Reading a minibinder's swaps against a DUF1569 domain protein

The surface covered here is a greasy patch of leucines and phenylalanines, with a polar pocket of histidines and a lysine beside it and charged residues around the rim. It belongs to a DUF1569 domain-containing protein from Ignavibacteriaceae, and the binder is a 94-residue helical minibinder.

Target sequence: MTPEVYFEKLNQLKADQKPLWGKMTPQHMVEHLYKAVQSSINEISLDVYTEERKIPVLKKLFLGDRALPKEFMNPAIGPELMHLEFEDLNNAITELKNVMQRYKQFFMDNPSVKTAHPVFGYLNKEEWDIFHKKHFTHHLSQFGIPD

Starting binder sequence: MAAPDDDLDDDDVEELLREFRRAMRRQFRRLRRMSPSGREAARRYEAQLAELERERAKGGTDPADVIQANIFAFGDFQFELAILRRRARRRRRH

Modelled complex:
């Protein structure tokens, strides 16, 4: 993940913009990505829920070239369940940019560390870069922002 | 290196989907216990997963896409659930 690639994409978001699918507002989407990046650098601790012997095949599938499917609505992700942490969209974007810089620094300081993904188990930086690229691409596409 | 990751057979897909359904059922029990909003979100999530499974059974959805949708949804759910748990614990202390 190269943070600067996403800064211009994030700046295209408008606070009252409607998603192409699902129920997220732009701020809910930005804060959702923020939490995912926080988790990848242990600012939030998560359990692994996948049986250990299944992790290799799931990693192989996810880390391949296949894009995440469009139009899947996750009803746990949206205004009904998510509590917004930041004052407004601009503040949330600023905080997302900040955590992306912390992500870069974390792995520079800890090049061999692995941190937990709830499905894929422990991921290194290269594996997290692939996850975050797919994850950001998917959620930005919900608002018509292409990869 | 070969690219066999695009060639999941039907038995592998079914096993992975059974594993995700089992894992999701455990998380839905937790979510239902947390709040009325949690119960509603669990119900909607289960309905969407069931619809995706029906579409796969009709041959309208690539099995690998169903697996990725489940992975994506479960991971996203866990990122958000950690915040809800933290807030529920704080409320009990006050």
């Amino acid at each position: 993940m190269t943070p600067e690639v996403y800064f211009e994409k994030l700046n295209q978001l408008k606070a009252d913009q409607k998603p192409l699918w699902g129920k997220m507002t732009p701020q809910h989407m930005v804060e959702h990505l923020y939490k995912a990046v926080q988790s990848s650098i242990n600012e939030i601790s998560l359990d692994v829920y996948t049986e250990e012997r299944k992790i290799p095949v799931l990693k192989k599938l996810f880390l391949g070239d296949r894009a995440l499917p469009k139009e899947f609505m996750n009803p746990a992700i949206g205004p009904e369940l998510m509590h917004l942490e930041f004052e407004d969209l601009n503040n949330a974007i600023t905080e997302l940019k900040n955590v992306m810089q912390r992500y870069k620094q974390f792995f520079m300081d800890n090049p061999s560390v692995k941190t937990a993904h709830p499905v894929f188990g422990y991921l290194n930086k290269e594996e997290w870069d692939i996850f975050h690229k797919k994850h950001f691409t998917h959620h930005l596409s919900q608002f018509g922002i292409p990869d | 290196m070969a690219a066999p990751d695009d060639d999941l057979d039907d038995d592998d897909v079914e096993e992975l989907l059974r594993e995700f359904r089992r894992a999701m059922r455990r998380q839905f029990r937790r979510l239902r216990r947390m709040s009325p909003s949690g119960r509603e979100a669990a119900r909607r999530y289960e309905a969407q997963l069931a619809e995706l499974e029906r579409e796969r059974a009709k041959g309208g959805t690539d099995p690998a896409d169903v697996i990725q949708a489940n992975i994506f949804a479960f991971g996203d759910f866990q990122f958000e659930l950690a915040i809800l748990r933290r807030r529920a614990r704080r409320r009990r202390r006050h």

On the target, the greasy part includes Leu58, Leu61, Phe62, Phe72 and Val119, with Tyr49 close by. The pocket is built around His32, Lys35 and His135, and the rim carries Lys54, Arg66 and Glu80. The binder's third helix does much of the covering, helped by the other two. The structures and the binding effects below are plausible, but all of them are computed and none is measured. Each mutant is compared with the best design so far, and its swaps carry forward only if it replaces that design.

The first mutant has three swaps: glutamine 48 to arginine, aspartate 65 to glutamate, and phenylalanine 79 to valine. Gln48 touches the target's Phe72 and Met73 and hydrogen-bonds to the backbone of Met73. Asp65 forms a salt bridge with target Arg66. Phe79 sits against target Ala36, Ser39, Leu46, Pro118 and Phe131. Here is the call for the trio: binding is predicted to be about flat, so the starting design stays. Arg48 only grazes Phe72, Met73 and Pro75, Glu65 trades its salt bridge for contact with Pro69, and Val79 keeps to Lys35. The binder's Asp62 still pairs with Arg66, which may soften the loss at 65.

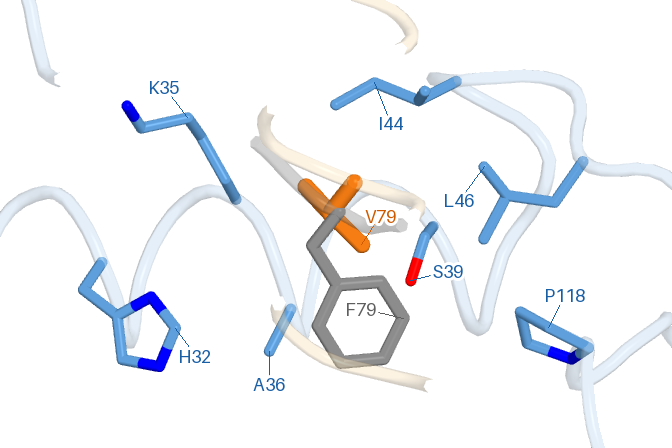
Phenylalanine 79 to valine, with the old side chain in gray, the new one in orange and target residues including His32, Lys35, Ala36 and Leu46 in blue. These views use one predicted model apiece and draw its polar contacts as dashes; a bond that most other predictions lack is treated as absent in the text.

Next come glutamate 40 to alanine, alanine 41 to arginine, and leucine 49 to lysine, all on the second helix. Glu40 and Leu49 have no steady contact with the target, while Ala41 rests on target Leu81. Under these swaps, predicted affinity for the target holds roughly steady, and the best design so far is unchanged. Arg41 still covers Leu81 and adds a hydrogen bond to its backbone. Ala40 touches nothing and Lys49 just brushes Pro75. The new hydrogen bond may simply be too exposed to count for much.

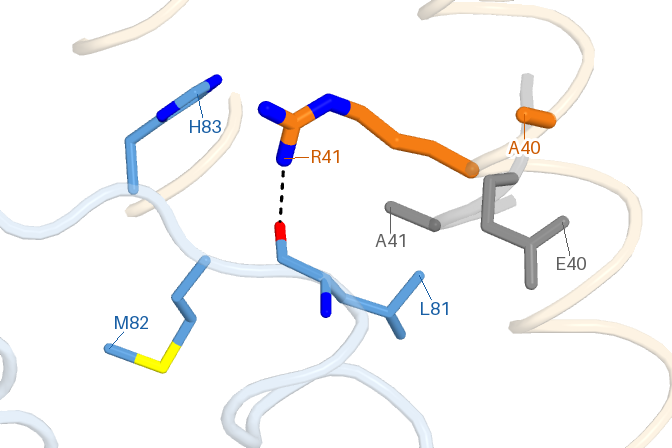
Alanine 41 to arginine and glutamate 40 to alanine, with the old binder laid onto the new pose, near target Leu81, Met82 and His83.

The next mutant changes aspartate 62 to tryptophan, glutamine 78 to valine, phenylalanine 79 to tyrosine, and glutamate 80 to methionine. Asp62 pairs with target Arg66. Gln78 hydrogen-bonds to target Tyr49 and also touches Pro118. Phe79 fills the spot described above, and Glu80 forms a salt bridge with target Lys35 and a hydrogen bond with His32. When the four are introduced into the best design so far, predicted binding is weakened, so they are dropped. The model doesn't settle on a placement, so there are no new contacts to read. One inference is that uncharged methionine can't replace glutamate's pairing with Lys35, but four swaps came together and none can be singled out.

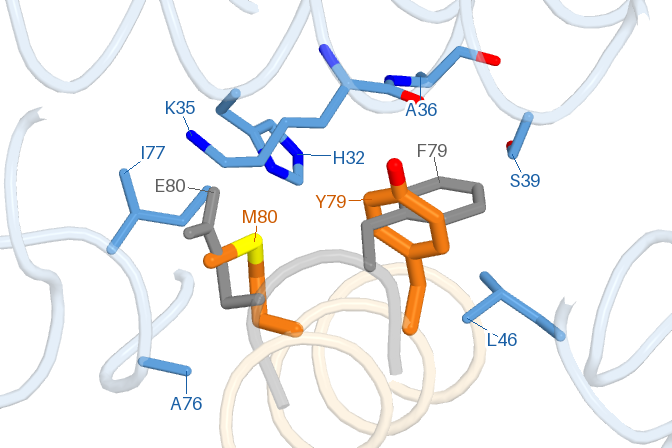
Phenylalanine 79 to tyrosine and glutamate 80 to methionine, with target His32, Lys35, Ala36, Ser39, Leu46, Ala76 and Ile77.

Now glutamate 40 becomes arginine, glutamine 68 becomes glycine, and isoleucine 83 becomes alanine. Glu40 has no steady partner. Gln68 touches target Arg66 and Leu68 and hydrogen-bonds to the backbone of Arg66. Ile83 lies against target Lys35 and Ile44. The Glu40/Gln68/Ile83 variant is a keeper: it is predicted to bind the target better, and it becomes the best design so far. Arg40 forms a salt bridge with target Glu80, Gly68 lightly meets Phe62, and Ala83 keeps Lys35. Nearby, the binder's Ile67 and Ile71 both reach Phe62. Opposite charges at Arg40 and Glu80 probably help, though the trio can't be separated.

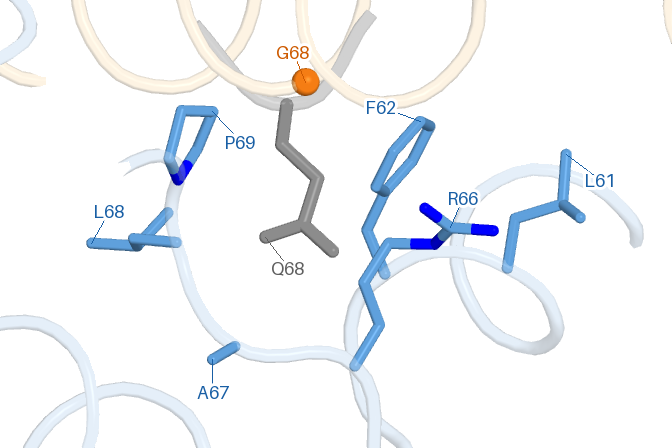
Glutamine 68 to glycine, beside target Leu61, Phe62, Arg66, Ala67, Leu68 and Pro69.

On that design, phenylalanine 20 goes to tyrosine, phenylalanine 72 to alanine, and glycine 75 to threonine. Phe20 covers target Val119. The binder's Phe72 touches target Phe62, Leu68, Phe120 and Phe131, and Gly75 skims Pro118 and Val119. Introducing the three swaps into the binder is predicted to increase its affinity for the target, and all three carry forward. Tyr20 keeps Val119, adds Tyr49, and hydrogen-bonds to Thr50. Thr75 now meets His117 and Phe131, while Ala72 gives up nearly all of its predecessor's contacts. The likely gain at position 20 is that tyrosine keeps an aromatic ring and adds a polar group, but no mutant tests it alone.

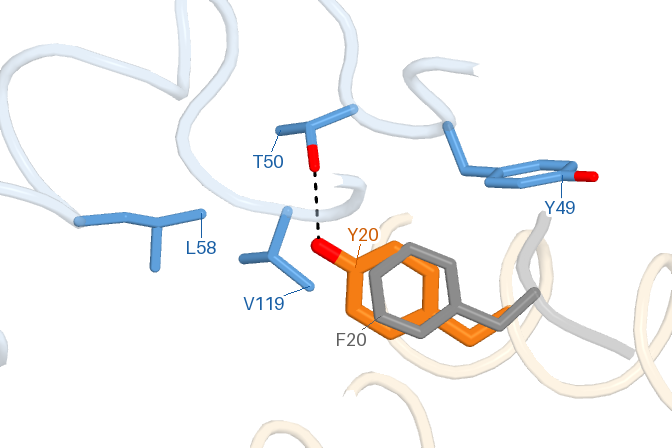
Phenylalanine 20 to tyrosine, with target Tyr49, Thr50, Leu58 and Val119.

The next swaps are leucine 8 to methionine, phenylalanine 28 to isoleucine, and phenylalanine 74 to tyrosine. Leu8 lies against target Val57 and Leu58, Phe28 has no steady target contact, and Phe74 touches Tyr49 and Val119. Predicted binding affinity following this trio turns out lower, so the best design so far stays put. Met8 covers Val57 and Leu61, and Tyr74 keeps both of Phe74's partners. Glu19 even gains a salt bridge with target Lys54, while Tyr20 loses Tyr49. These mixed contacts don't explain the drop.

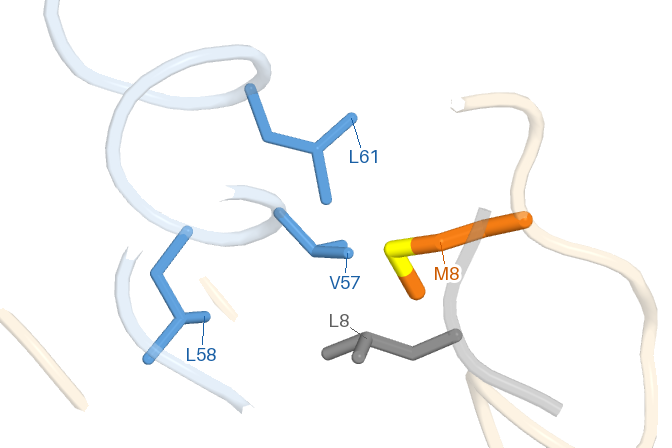
Leucine 8 to methionine, with target Val57, Leu58 and Leu61.

In the next mutant, phenylalanine 79 goes to glutamate, alanine 83 to glutamate, and leucine 84 to alanine. Phe79 now touches target His32, Ala36, Ser39, Leu46, Phe131 and His135. Ala83 rests on Lys35, and Leu84 only skims His83. Here is the call for these swaps: binding is predicted to be sharply down, and none is kept. The new side chains have no reliable placement, so the contacts can't be compared. A charged glutamate is probably a poor fit among Ala36, Leu46 and Phe131, though the other two swaps may share the blame.

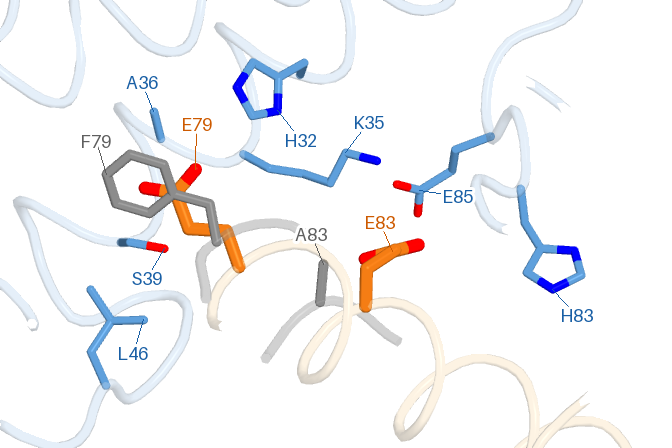
Phenylalanine 79 to glutamate and alanine 83 to glutamate, laid onto the earlier design's pose, with target His32, Lys35, Ala36, Ser39, Leu46, His83 and Glu85.

Aspartate 6 to asparagine, alanine 41 to leucine, and arginine 44 to isoleucine follow. Asp6 forms a salt bridge with target Lys60, and Ala41 covers Leu81. Arg44 pairs with Glu80, touches Lys23 and Pro75, and hydrogen-bonds to the backbone of Pro75. Under this trio, predicted affinity for the target holds about steady, so the best design so far remains. Asn6 merely brushes Leu61, Leu41 reaches Glu80 as well as Leu81, and Ile44 keeps only its contact with Glu80. Elsewhere, Glu19 gains a salt bridge with Lys54, which may offset some of the lost charge pairing.

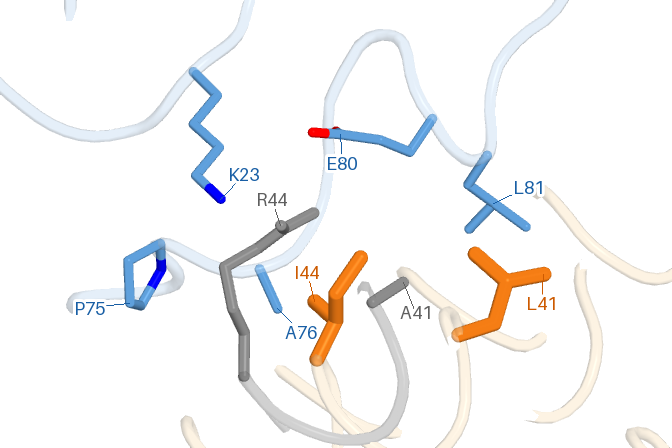
Arginine 44 to isoleucine and alanine 41 to leucine, near target Lys23, Pro75, Ala76, Glu80 and Leu81.

Then there are four swaps: glutamine 48 to arginine, glutamate 51 to glycine, glutamate 55 to alanine, and arginine 89 to glutamate. Gln48 touches target Pro75, and the other three have no steady target contact. When the four are introduced into the best design so far, predicted binding to the target is improved, and they all carry forward. Arg48 now hydrogen-bonds to the backbone of Phe72 and Asn74 and covers Asn74 and Ala76. Ala55 meets Phe72, and the unchanged Arg44 gains Ala76, Ile77 and Gly78. Arginine's longer, polar side chain probably suits this loop, but the same swap was flat in the first mutant, so its company or setting matters.

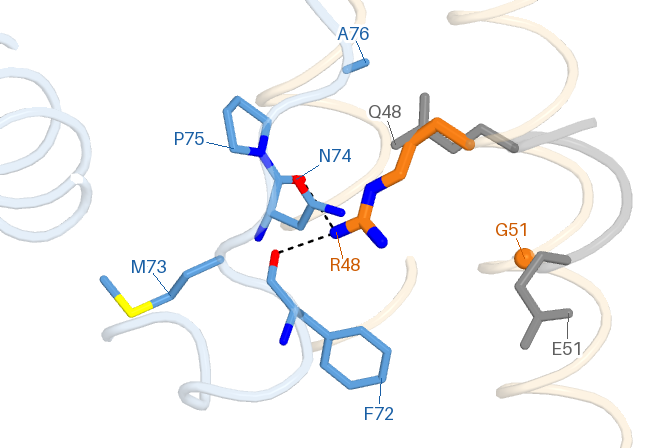
Glutamine 48 to arginine and glutamate 51 to glycine, with target Phe72, Met73, Asn74, Pro75 and Ala76.

Arginine 44 to isoleucine returns in the next mutant, with phenylalanine 79 to isoleucine and leucine 81 to arginine. Arg44 pairs with target Glu80 and covers Lys23, Ala76, Ile77 and Gly78. Phe79 has its six pocket contacts, and Leu81 has no steady partner on the target. The Arg44/Phe79/Leu81 variant is a drop: it is predicted to bind the target far worse. Ile44 holds only Pro75, and Ile79 keeps His32, Lys35 and Ala36. Arg81 hydrogen-bonds to target Tyr49, while the first helix loses its contacts there through Tyr20, Ala23 and Gln27. The new arginine may be disturbing that shared tyrosine, but this isn't isolated.

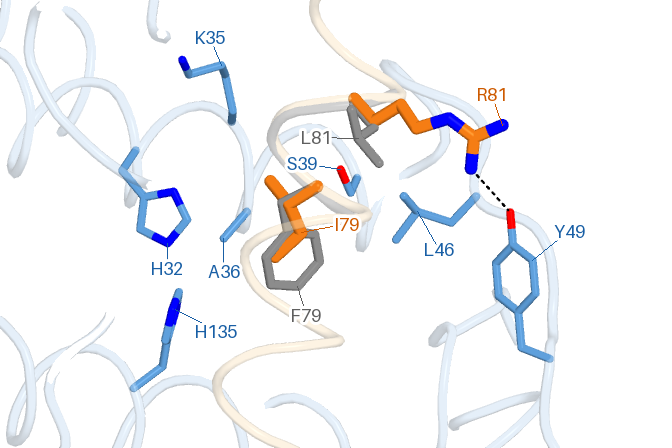
Phenylalanine 79 to isoleucine and leucine 81 to arginine, with target residues including His32, Lys35, Leu46, Tyr49 and His135.

A gentler-looking set is alanine 47 to glycine, aspartate 65 to glutamate, and arginine 86 to glutamine. Ala47 touches nothing steadily. Asp65 pairs with target Arg66 and covers Pro69 and Phe72, while Arg86 hydrogen-bonds to the backbone of Glu43 and touches Ile44. Introducing these swaps into the binder is predicted to leave its affinity for the target about unchanged, and the best design so far stands. Glu65 loses its old contacts and sits near the like-charged target Glu71. Gln86 keeps both of Arg86's contacts, so a polar side chain seems to be enough there.

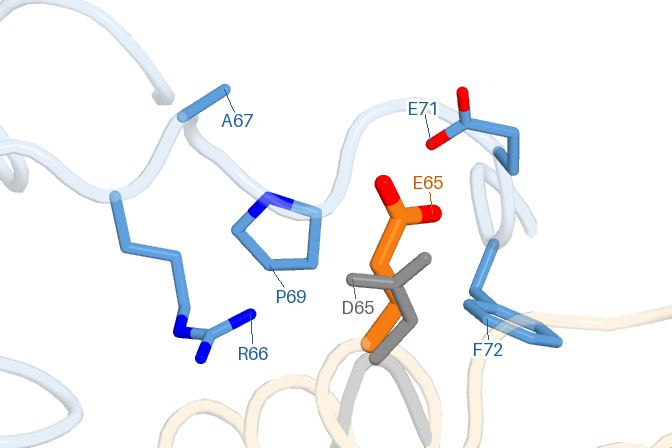
Aspartate 65 to glutamate, with target Arg66, Ala67, Pro69, Glu71 and Phe72.

The next mutant combines arginine 44 to isoleucine, valine 66 to leucine, isoleucine 71 to valine, and arginine 86 to methionine. Arg44 and Arg86 have the contacts just described, Val66 touches target Phe72, and Ile71 covers Phe62 and Val119. Predicted binding affinity following these four turns out lower, and none is kept. Ile44 retains Ala76 and adds Pro75 but loses the salt bridge. Leu66 has no steady contact, Val71 swaps Phe62 for Phe120, and Met86 keeps only Ile44. Nonpolar methionine can't make the hydrogen bond that glutamine preserved at 86, which may be part of the cost.

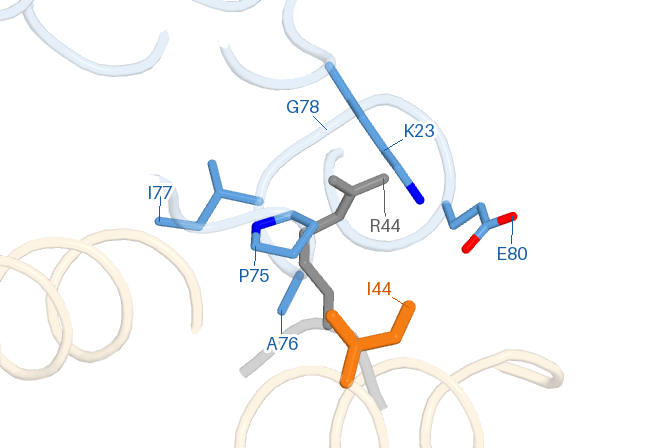
Arginine 44 to isoleucine, with target Lys23, Pro75, Ala76, Ile77, Gly78 and Glu80.

Arginine 44 is tried again, this time to asparagine, with leucine 52 to alanine and isoleucine 67 to valine. Arg44 has the same contacts as before, Leu52 covers target Phe72, and Ile67 covers Phe62. Here is the call for this trio: binding is predicted to be down, so the best design so far holds. Asn44 hydrogen-bonds to Glu80 but makes no salt bridge, Ala52 loses Phe72, and Val67 still meets Phe62. Alanine is probably too small to cover Phe72 from position 52, though the change at 44 could matter as much.

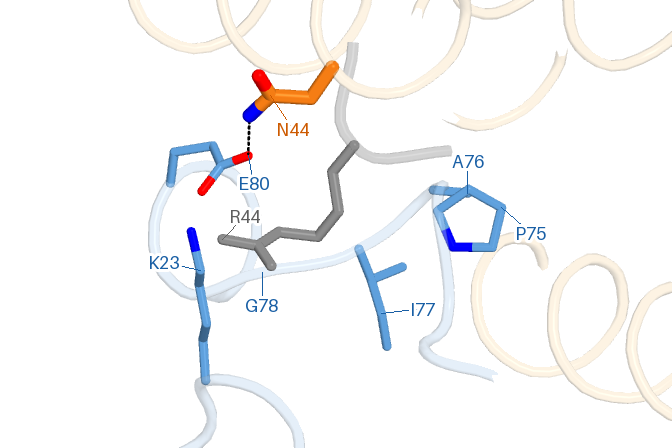
Arginine 44 to asparagine, with target Lys23, Pro75, Ala76, Ile77, Gly78 and Glu80.

Valine 66 to leucine comes back beside glutamine 78 to aspartate and glutamate 80 to lysine. Val66 touches target Phe72, and Gln78 hydrogen-bonds to Tyr49 and meets Pro118. Glu80 pairs with Lys35, hydrogen-bonds to His32 and touches Met82. Under these swaps, predicted affinity for the target goes down steeply, and they are dropped. No trustworthy placement comes out for the new side chains. Lysine at 80 would bring a positive charge towards positive Lys35, a likely source of repulsion, though the trio is not separated.

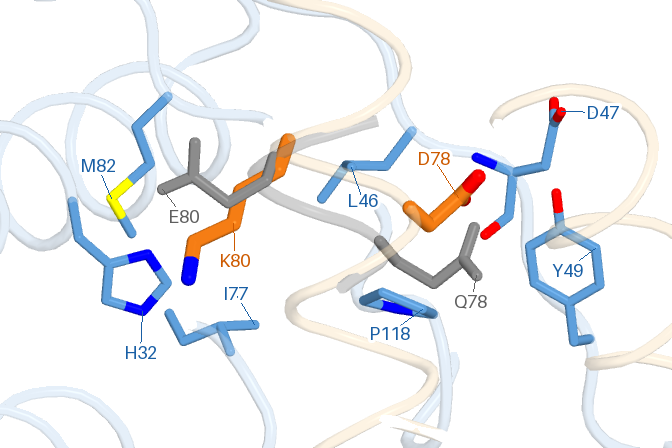
Glutamate 80 to lysine and glutamine 78 to aspartate, laid onto the earlier design's pose, with target residues including His32, Tyr49, Ile77, Met82 and Pro118.

Another set is glutamate 15 to leucine, aspartate 76 to serine, and glutamate 80 to isoleucine. Glu15 forms salt bridges with target Arg53 and Lys54. Asp76 hydrogen-bonds to His32, His135 and His139, and Glu80 has the contacts just given. When the three are introduced into the best design so far, binding to the target is predicted to be greatly weakened, so they go no further. Leu15 just brushes Lys54, Ser76 keeps only the His32 hydrogen bond, and Ile80 touches Ile77 and Met82. Losing the acids that face the histidines and Lys35 is the likely problem, without a way to divide it between 76 and 80.

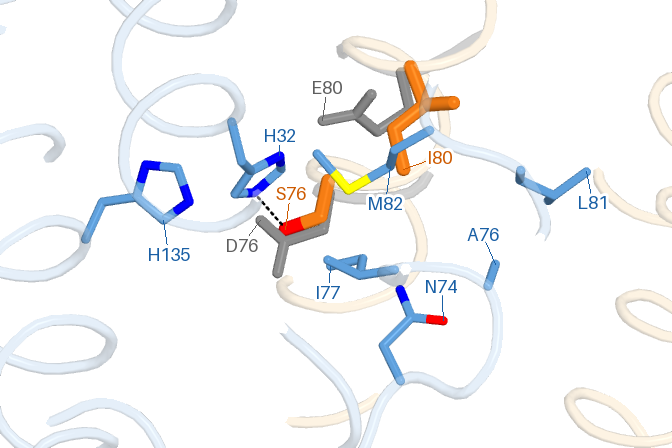
Glutamate 80 to isoleucine and aspartate 76 to serine, with target residues including His32, Ile77, Leu81, Met82 and His135.

Next, aspartate 12 goes to glutamate, serine 37 to glutamate, and phenylalanine 79 to valine. Asp12 skims target Arg53 and Lys54, Ser37 skims Glu80, and Phe79 has its six pocket contacts. The Asp12/Ser37/Phe79 variant is no gain, no loss, with predicted binding about the same, and the best design so far stays. Glu12 forms a salt bridge with Arg53 while Glu15 loses its own with Lys54, so charge pairing may roughly balance. Glu37 meets His83, and Val79 keeps Leu46 and gains Lys35.

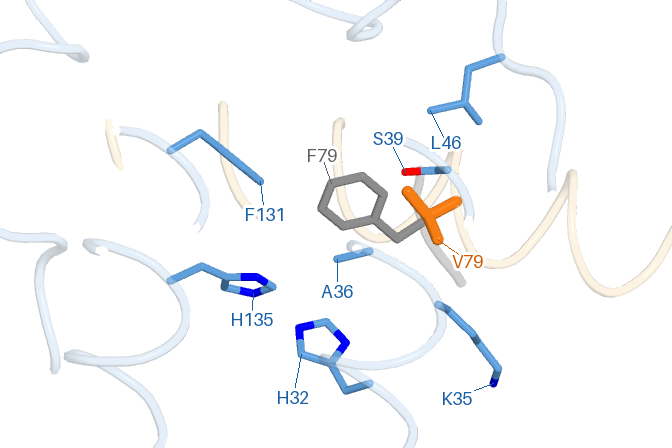
Phenylalanine 79 to valine, with target His32, Lys35, Ala36, Ser39, Leu46, Phe131 and His135.

The following mutant has glutamate 15 to isoleucine, glutamate 19 to arginine, and phenylalanine 79 to leucine. Glu15 pairs with target Arg53 and Lys54, Glu19 sits near the like-charged Glu51, and Phe79 fills the pocket as before. Introducing these swaps into the binder is predicted to leave its affinity for the target about unchanged, so nothing carries forward. Ile15 has no steady contact, but Asp12 picks up a salt bridge with Lys54. Arg19 hydrogen-bonds to the backbone of Tyr49, and Leu79 keeps His32, Ala36 and Leu46. Those new polar contacts may offset the lost ones.

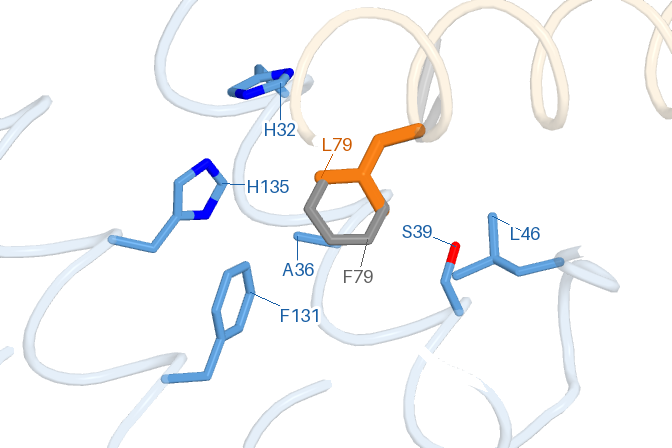
Phenylalanine 79 to leucine, with target His32, Ala36, Ser39, Leu46, Phe131 and His135.

Then isoleucine 67 goes to alanine, alanine 73 to glutamine, and phenylalanine 74 to histidine. Ile67 covers target Phe62, Ala73 grazes Ala76, and Phe74 touches Tyr49 and Val119. Predicted binding affinity following this trio turns out far lower, and the best design so far is kept. Ala67 no longer reaches Phe62, and His74 keeps Val119 but loses Tyr49. Gln73 covers Ala76 and hydrogen-bonds to its backbone, which evidently doesn't compensate. Less greasy cover at 67 and 74 is the likely reason, though the two changes aren't separated.

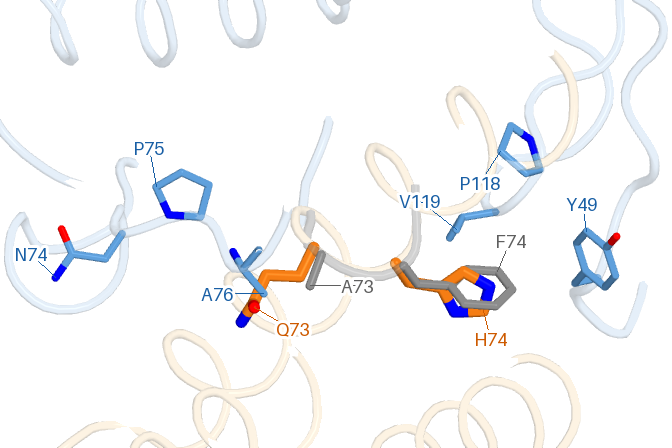
Alanine 73 to glutamine and phenylalanine 74 to histidine, with target Tyr49, Asn74, Pro75, Ala76, Pro118 and Val119.

That leaves the mutant with arginine 48, glycine 51, alanine 55 and glutamate 89 as the overall best, on top of the six swaps carried into it. It is predicted to bind far better than the starting design, with a confidently modelled interface.

Best binder sequence: MAAPDDDLDDDDVEELLREYRRAMRRQFRRLRRMSPSGRRAARRYEARLAGLERARAKGGTDPADVIGANIAAFTDFQFELAALRRRAERRRRH

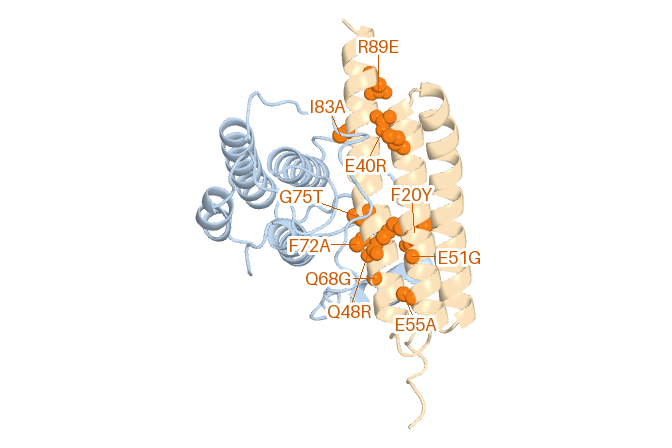
The whole final complex, with the target in pale blue, the binder in pale orange and the side chains that differ from the start as orange spheres.

So what does this target want from a binder? The predictions favor acids facing the polar pocket: Glu80 towards Lys35 and His32, and Asp76 towards the histidines. Every mutant that replaces Glu80, whether with methionine, lysine or isoleucine, is predicted to be worse, though always alongside other swaps. Gln78, which bonds to Tyr49, shows the same pattern with valine and aspartate.

For the greasy patch, the predictions favor nonpolar side chains with some bulk: Ile67 on Phe62, Leu52 on Phe72, and Phe74 on Tyr49 and Val119. Shape may matter too, since the mutants with valine at 67 or tyrosine at 74 also lose ground. Position 79 is more forgiving. Valine and leucine sit in mutants that hold steady, while those with tyrosine, isoleucine or glutamate fall, so a charge there looks like a poor bet and the rest stays unsettled.

Near target Glu80, Arg44 is worth keeping: isoleucine there is flat once, but the later mutants that lose this arginine all drop. Arg40 and Arg48 belong to sets that improve, as does Tyr20, though none is proven alone. The rim offers more freedom, since mutants changing Asp6, Asp12 or Asp65 hold steady, and Glu15 is replaced once without loss. Above all, avoid stripping the acids from the pocket or thinning the cover over Phe62 and Phe72.